Substitutions in an antibody Fv against an acyl carrier protein

The target was an acyl carrier protein family member from Thermodesulfobacteriota.

Target sequence: MTSDELKNIILEIIRDIAPEADLSELDPDTRFRDQFEFSSVDFLNFSIKLQERLGIRIPETECPLLASLSGCLSYLGPKYRQKEV

Starting Fv, numbered sequentially along its heavy (H:) and light (L:) chains: VH: QVQLQQSGPRLVRPSQTLSLTCAISGDSVSNGLVLWSWIRQSPSRGLEWLGRTLLFGAIYNDYAVSVKSRITVNPDTSRNQFTLQLNSVTPEDTALYYCARMGELGPSNHAWAFDYWGQGTLVTVSS VL: QSALTQPASVSGSPGQSITISCTGTSSDVSSKSYINWYQQHPDKAPKVLLYENSKRASGVSSRFSGSKSGNTASLTISGLQAEDQADYHCSSLPSSLGDVFGGGTKLTVL

The two are predicted to dock like this:
Amino acid sequence: MTSDELKNIILEIIRDIAPEADLSELDPDTRFRDQFEFSSVDFLNFSIKLQERLGIRIPETECPLLASLSGCLSYLGPKYRQKEV
Amino acid sequence: QVQLQQSGPRLVRPSQTLSLTCAISGDSVSNGLVLWSWIRQSPSRGLEWLGRTLLFGAIYNDYAVSVKSRITVNPDTSRNQFTLQLNSVTPEDTALYYCARMGELGPSNHAWAFDYWGQGTLVTVSS
Amino acid sequence: QSALTQPASVSGSPGQSITISCTGTSSDVSSKSYINWYQQHPDKAPKVLLYENSKRASGVSSRFSGSKSGNTASLTISGLQAEDQADYHCSSLPSSLGDVFGGGTKLTVL
């Protein structure tokens, strides 16, 4: 899975959970909740859906790393490279 | 069995801080699968959600726009409780205050509901 | 103004069916919003009846049913009983800024 494919999955999940979110000018380094309406419920749902969609388990203590697009890509990228090799 | 037990003063003077505590038994404030909330009820406003806290690797809080500048909700893992602080109260903050758990009643993203409630605390703001 | 509008009161006789409406603005209670229903007896905390528009919480009688069409959700109570006399609240789960409650409906059983 490429970085672009992973990014598209992440954005697709955000659109599904928070359909009013404006993703057109997403800053990858800013937390989702600091740039559009993304509640604690939305983040919890996002974390659960991301794990289901990717078939992985993310320890709860590591879930705060998923708060931004760049955080998601940094956390998940190494896990996908290891799994594919 | 999950139970929520509220405590705090029933009379608060205008301009002071309203502080309430919700003690949890049968669950943990650090349970990352549920959210811990404050809701108030008055004849003029009905039920009004005030805010919530989620402990999920870190603390995530949401607050109602109407009180966002004055409210703080804090989890306390050592006492297994969470608190409400509402600053600069006026008589319009007189209400019956509830703490409640928001849990997932089914497998979908949309199954969240307030499934356990505290007993309620009537707080009067008066000089 | 509440984003969810309920009638202030409804009444019915034992054995009848009644319906309580919960209407939002089209932007708020569109296909993306899901409605919960809570029952509140006098001097008691609310209790969840329905979630996700129509699904019953554990232990809730099948006399309680729900539906949603457009921006209006409905709670229907069939076979009305004296113990159904209570306040009923709808809520929208949520805009990302929090939950919204309707103004509440007082049901009187005559």

All structures and effects on binding described here were computed, not measured, with each verdict reflecting how a structure predictor rated the interface.

The first mutant carried H:Arg52Phe, and the modelled interface deteriorated sharply relative to the starting Fv, which remained the reference. The CDR-H2 arginine had rested against target Val41. With phenylalanine the Fv could not be placed reliably, so a rigid, uncharged ring may fit poorly here.

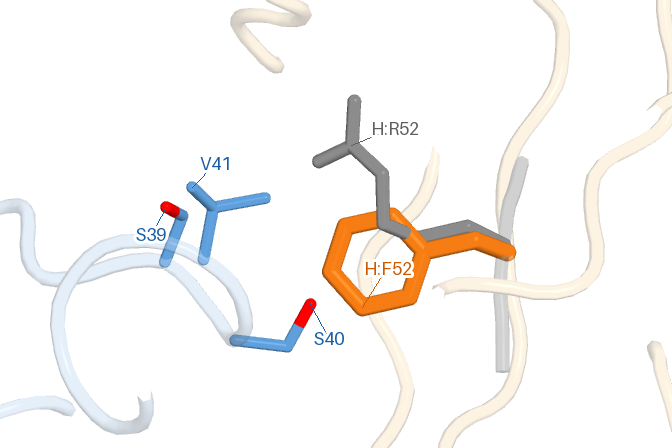
H:Arg52Phe overlaid on the reference pose near target Ser39, Ser40 and Val41, with the old side chain in gray, the new in orange and target residues in blue. Each close-up shows one of several predicted models, with close polar atoms joined by dashes; only those that persist from model to model count as bonds in the text.

With H:Trp112Ile, in CDR-H3, predicted affinity was far lower. Tryptophan had lain against target Val41 and Leu44 while hydrogen bonding to Asn45. Isoleucine is hydrophobic but offers neither a broad ring nor a side-chain donor, which may explain why no credible complex emerged.

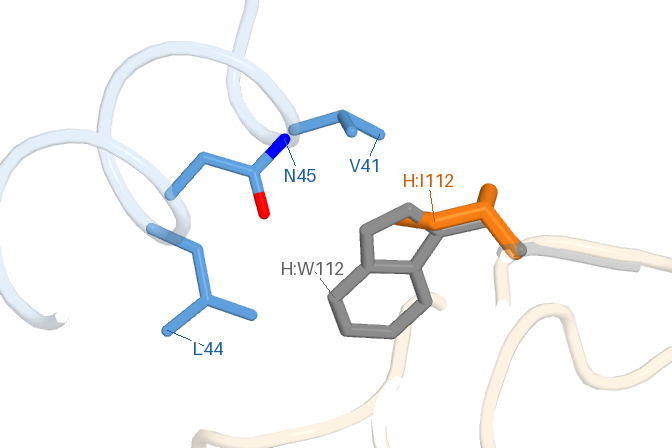
H:Trp112Ile superimposed on the reference pose, with target Val41, Leu44 and Asn45.

The CDR-H1 substitution H:Gly32Phe made the modelled interaction much weaker. Glycine had only grazed target Leu44 and Glu60, and the mutant's placement was uncertain. There may be too little room for a ring, or the loop may depend on glycine's backbone freedom.

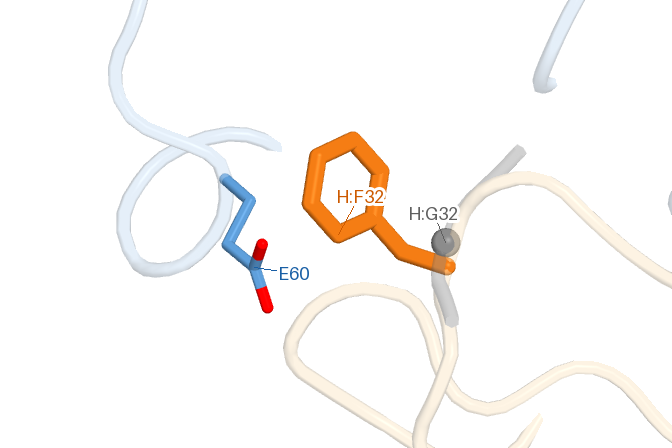
H:Gly32Phe beside target Glu60.

L:Ser95Arg, in CDR-L3, improved the modelled interface. Serine had made no lasting contact, whereas arginine formed a salt bridge with target Glu20, donated a hydrogen bond to the backbone of Ile17 and lay against Asp42. A long, positive side chain probably suited this acidic patch. The mutant became the reference.

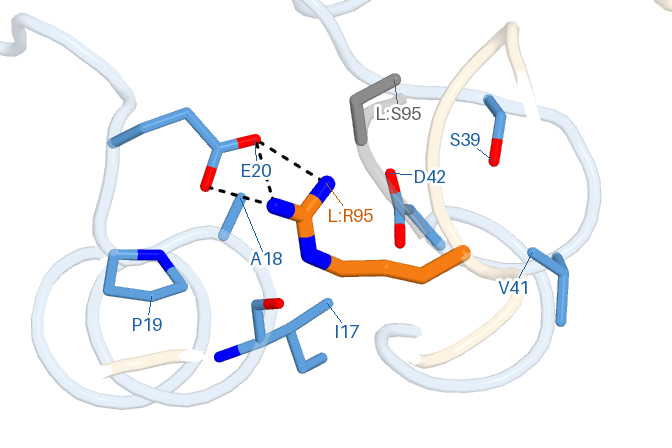
L:Ser95Arg near target Ile17, Glu20 and Asp42, with the earlier Fv overlaid on the mutant's pose.

Combining L:Arg95Lys with L:Ser96Gly left predicted affinity about the same. Lysine only skimmed the arginine's partners, and glycine loosened the contact that serine had made with target Glu37. Keeping a positive charge near the acidic residues may have mattered more than exact bonding geometry, although lysine was not tested alone. Neither substitution was kept.

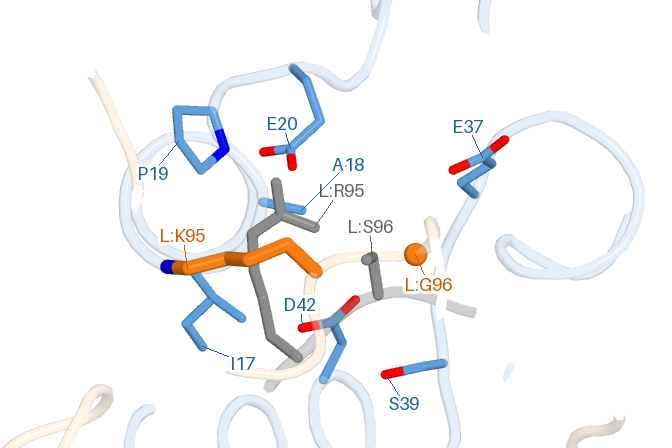
L:Arg95Lys and L:Ser96Gly with target Ile17, Glu20, Glu37 and Asp42.

When H:Ser30Met was paired with L:Arg95Pro, the modelled interaction got weaker. Methionine, like serine, only brushed target Glu60. Proline settled against target Ala18 and Pro19 but gave up the salt bridge to Glu20 and the hydrogen bond to Ile17. Loss of the positive side chain was the likelier cause, though the two effects were not separated.

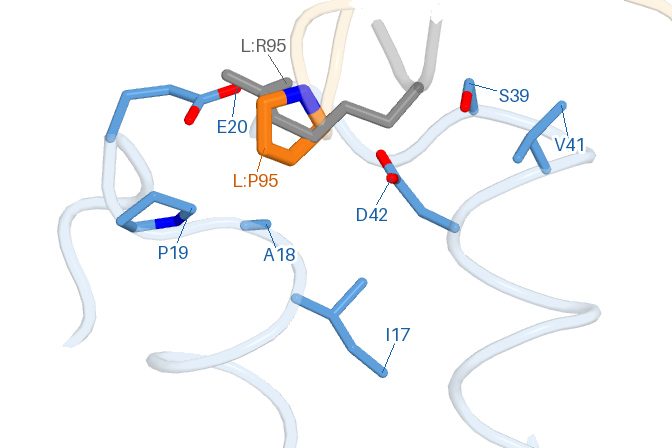
L:Arg95Pro with target Ile17, Ala18, Pro19 and Glu20.

A mutant bearing H:Ser30Lys and H:Gly57Pro had much lower predicted affinity. Both original residues had sat at the fringe of the site, serine near target Glu60 and glycine near Glu60, Thr61 and Pro64. No dependable binding geometry was found for the mutant. Proline may have distorted CDR-H2 by restricting its backbone, but a contribution from lysine could not be excluded.

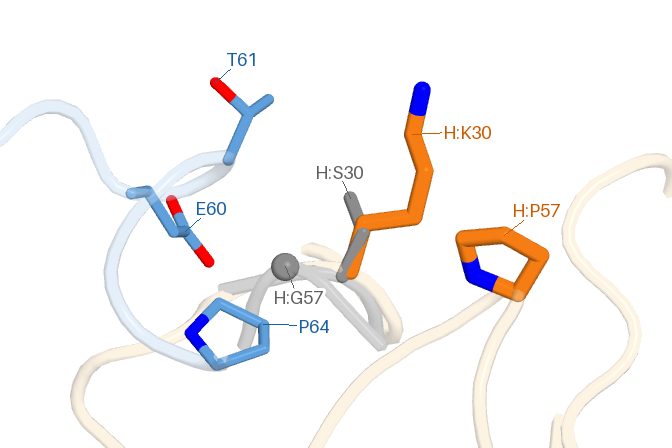
H:Gly57Pro and H:Ser30Lys overlaid on the reference pose near target Glu60, Thr61 and Pro64.

After L:Leu97Asn, the modelled interface was essentially unchanged. Leucine had made glancing contact with target Ser39, and asparagine approached Glu37 and Ser39 just as loosely. This CDR-L3 position seemed to contribute little with either a hydrophobic or a polar side chain, and leucine stayed.

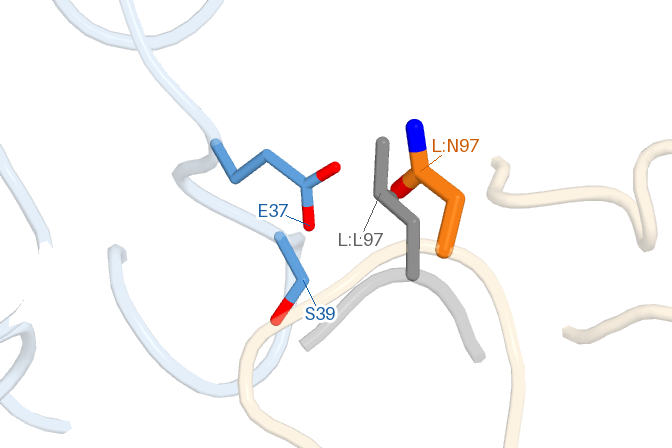
L:Leu97Asn beside target Glu37 and Ser39.

H:Trp112Pro together with L:Ser96Asp greatly weakened the modelled interaction. In the reference, tryptophan had covered target Val41, Leu44 and Asn45, and serine had touched Glu37; the mutant could not be positioned with confidence. Losing the indole was probably damaging enough, given the isoleucine result, and aspartate may have added repulsion from Glu37.

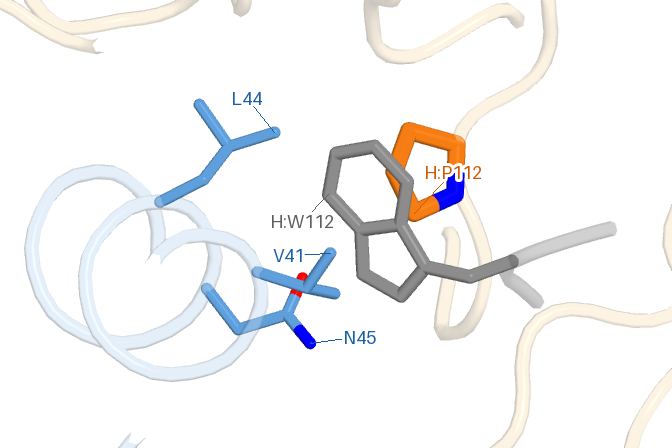
H:Trp112Pro with target Val41, Leu44 and Asn45.

Predicted affinity held steady with L:Lys32Arg, in CDR-L1. Lysine had leaned on target Pro19, while arginine found no consistent partner, suggesting that this contact was dispensable. The reference kept its lysine.

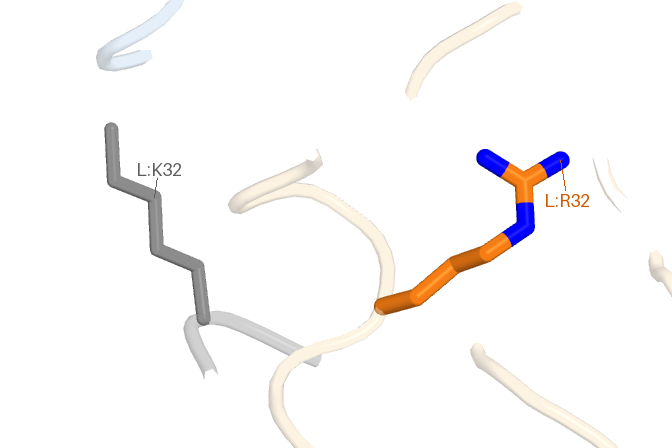
L:Lys32Arg, with the reference Fv superimposed on the mutant's pose.

H:Tyr60Phe made no appreciable difference to the modelled interface. This CDR-H2 ring still met target Phe43 and now also touched Pro64. The ring apparently served without its hydroxyl, but the substitution was not carried forward.

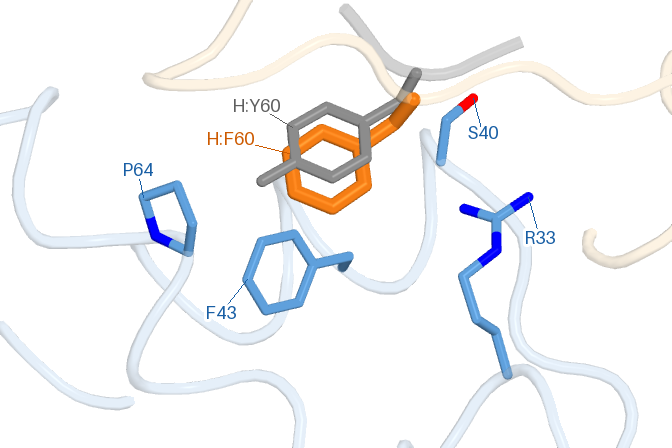
H:Tyr60Phe among target Arg33, Ser40, Phe43 and Pro64.

With H:Ser30Ala and H:His110Phe, the modelled interaction was about as strong as before. Old and new side chains alike made only marginal contact, the first position with target Glu60 and the second with Asp16. Both seemed peripheral, and neither change was retained.

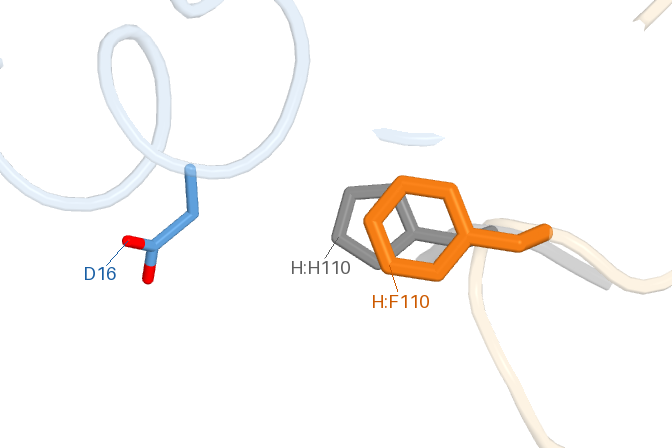
H:His110Phe beside target Asp16.

The single substitution H:Ser30His left predicted affinity roughly level, and the reference stood. Histidine, like serine, scarcely reached target Glu60, consistent with this CDR-H1 side chain lying outside the main interface.

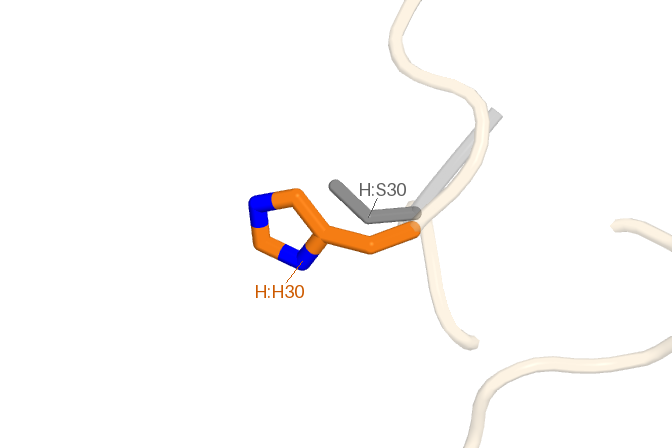
H:Ser30His in close-up.

On introducing H:Trp112Gln, the modelled interface deteriorated. Glutamine sustained none of tryptophan's contacts with target Val41, Leu44 and Asn45. In addition, H:Leu54 lost touch with Leu44, and the backbone of H:Asn109 lost its hydrogen bond to Asn45. The large ring therefore appeared to help seat other binder residues as well.

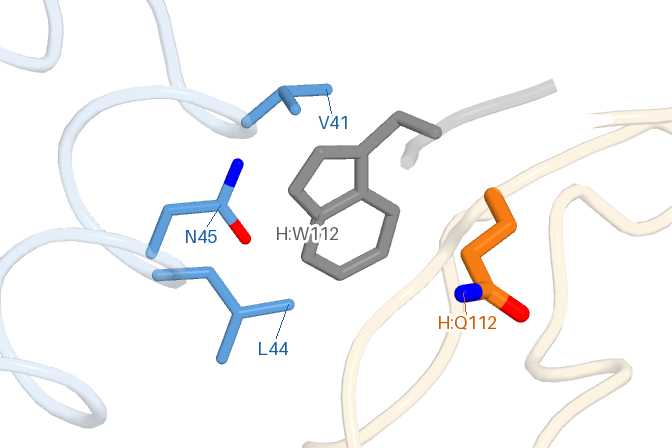
H:Trp112Gln with target Val41, Leu44 and Asn45.

H:Asn109Ile, in CDR-H3, gave much higher predicted affinity. Asparagine had engaged only target Asn45, through packing and a backbone hydrogen bond. Isoleucine nestled against both Asn45 and Ile17, and L:Arg95 gained a contact with target Val41. A branched hydrocarbon probably matched the nonpolar side chain of Ile17 better than an amide did. This mutant, which retained L:Ser95Arg, became the reference.

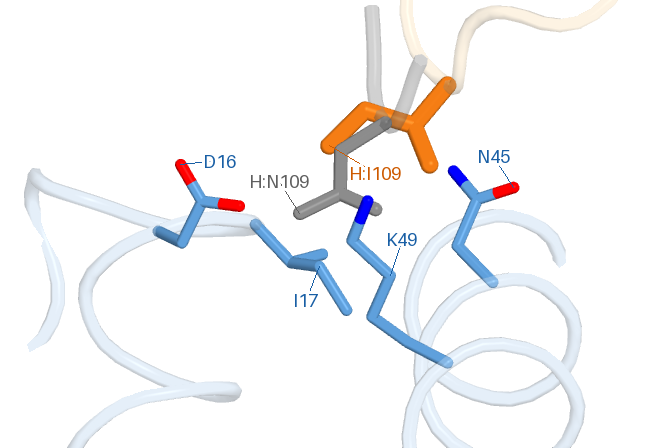
H:Asn109Ile among target Asp16, Ile17, Asn45 and Lys49.

The pair H:Phe56Leu and H:Met102Leu made the modelled interaction stronger. In CDR-H2, H:Leu56 kept phenylalanine's contacts with target Phe43, Leu44, Glu60 and Cys63 but no longer reached Ser47, and a hydrogen bond appeared between the backbones of H:Gly57 and target Glu60. H:Leu102, like methionine, only grazed target Val41. The smaller residue at H:56 may have let its loop settle closer, but neither substitution was tested alone. Both entered the reference.

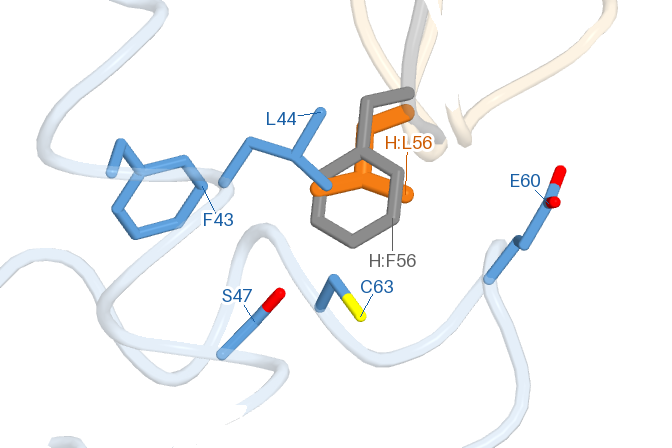
H:Phe56Leu with target Phe43, Leu44, Ser47, Glu60 and Cys63.

For H:Gly32Ser combined with H:Trp112Tyr, predicted affinity was far lower. Serine gained a hydrogen bond to target Glu60, which glycine had merely approached. Tyrosine, however, only skimmed target Leu44, Asn45 and Ile48, without tryptophan's close packing or its hydrogen bond to Asn45, and H:Ile109 lost a contact it had made with target Asp16. The missing indole was a likely cause, though replacing the glycine may also have hurt.

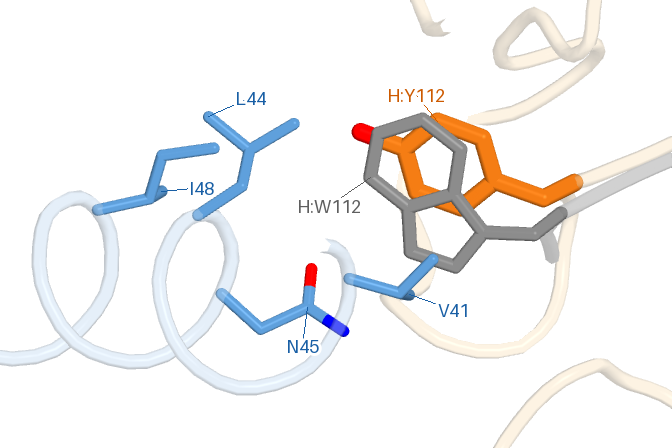
H:Trp112Tyr with target Val41, Leu44, Asn45 and Ile48.

H:Trp112Met caused a large deterioration in the modelled interface. Methionine made only faint contact with target Val41, Leu44 and Asn45, the hydrogen bond from the indole was gone, and H:Ile109 again parted from target Asp16. A flexible hydrophobic chain apparently could not stand in for the flat ring, so tryptophan was retained.

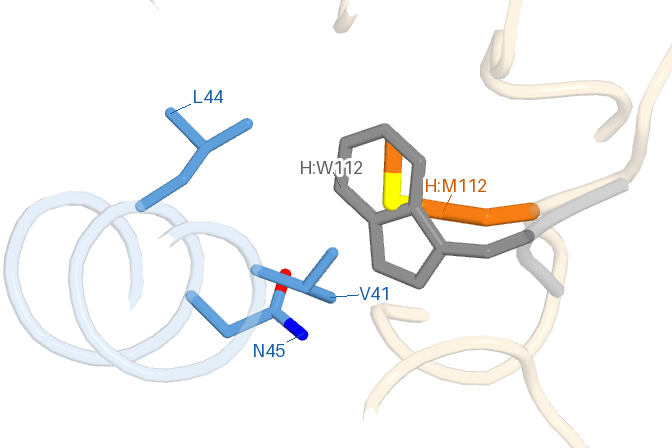
H:Trp112Met with target Val41, Leu44 and Asn45.

The best design overall combined L:Ser95Arg, H:Asn109Ile, H:Phe56Leu and H:Met102Leu. Its complex was modelled with confidence, and its predicted affinity was far higher than that of the starting Fv.

Final sequence: VH: QVQLQQSGPRLVRPSQTLSLTCAISGDSVSNGLVLWSWIRQSPSRGLEWLGRTLLLGAIYNDYAVSVKSRITVNPDTSRNQFTLQLNSVTPEDTALYYCARLGELGPSIHAWAFDYWGQGTLVTVSS VL: QSALTQPASVSGSPGQSITISCTGTSSDVSSKSYINWYQQHPDKAPKVLLYENSKRASGVSSRFSGSKSGNTASLTISGLQAEDQADYHCSSLPRSLGDVFGGGTKLTVL

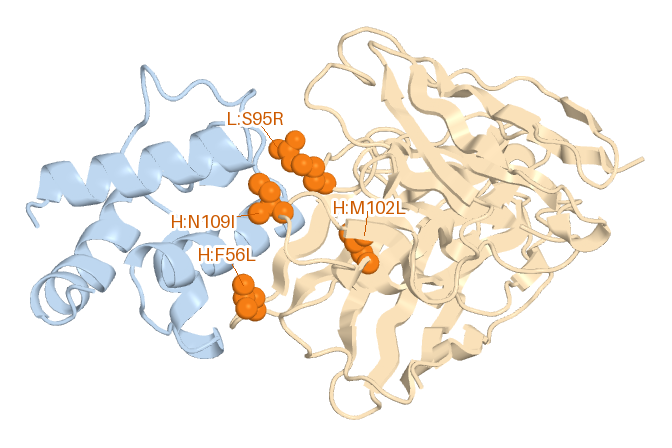
The whole final complex, with the target in pale blue, the Fv in pale orange and the side chains that differ from the start as orange spheres.

Taken together, the predictions favored a binder that covered the target's helical surface around Val41, Phe43 and Leu44 with well-fitted nonpolar groups and met nearby charges with opposite ones. H:112 called for tryptophan, which combined packing against Val41 and Leu44 with a hydrogen bond to Asn45. At H:109, hydrophobic isoleucine was preferred; in the final model it touched target Asp16, Ile17, Asn45 and Lys49 while its backbone bonded to Asn45. L:95 favored a long, positive side chain, with arginine ultimately forming salt bridges to target Glu20 and Asp42.

In CDR-H2, the favored arrangement had leucine at H:56 against target Phe43 and Leu44 (tested only alongside H:Leu102), glycine at H:57 bonding to the backbone of Glu60, and either tyrosine or phenylalanine at H:60. The final interface also included H:Leu35 and H:Leu54 around target Ser40, and framework H:Asp62, which paired with Arg33 and hydrogen bonded to Ser40, although these positions were never varied. The predictions argued against replacing H:Trp112 or putting phenylalanine at H:32 or H:52 and, less certainly because the evidence came from double mutants, against proline at H:57 or L:95.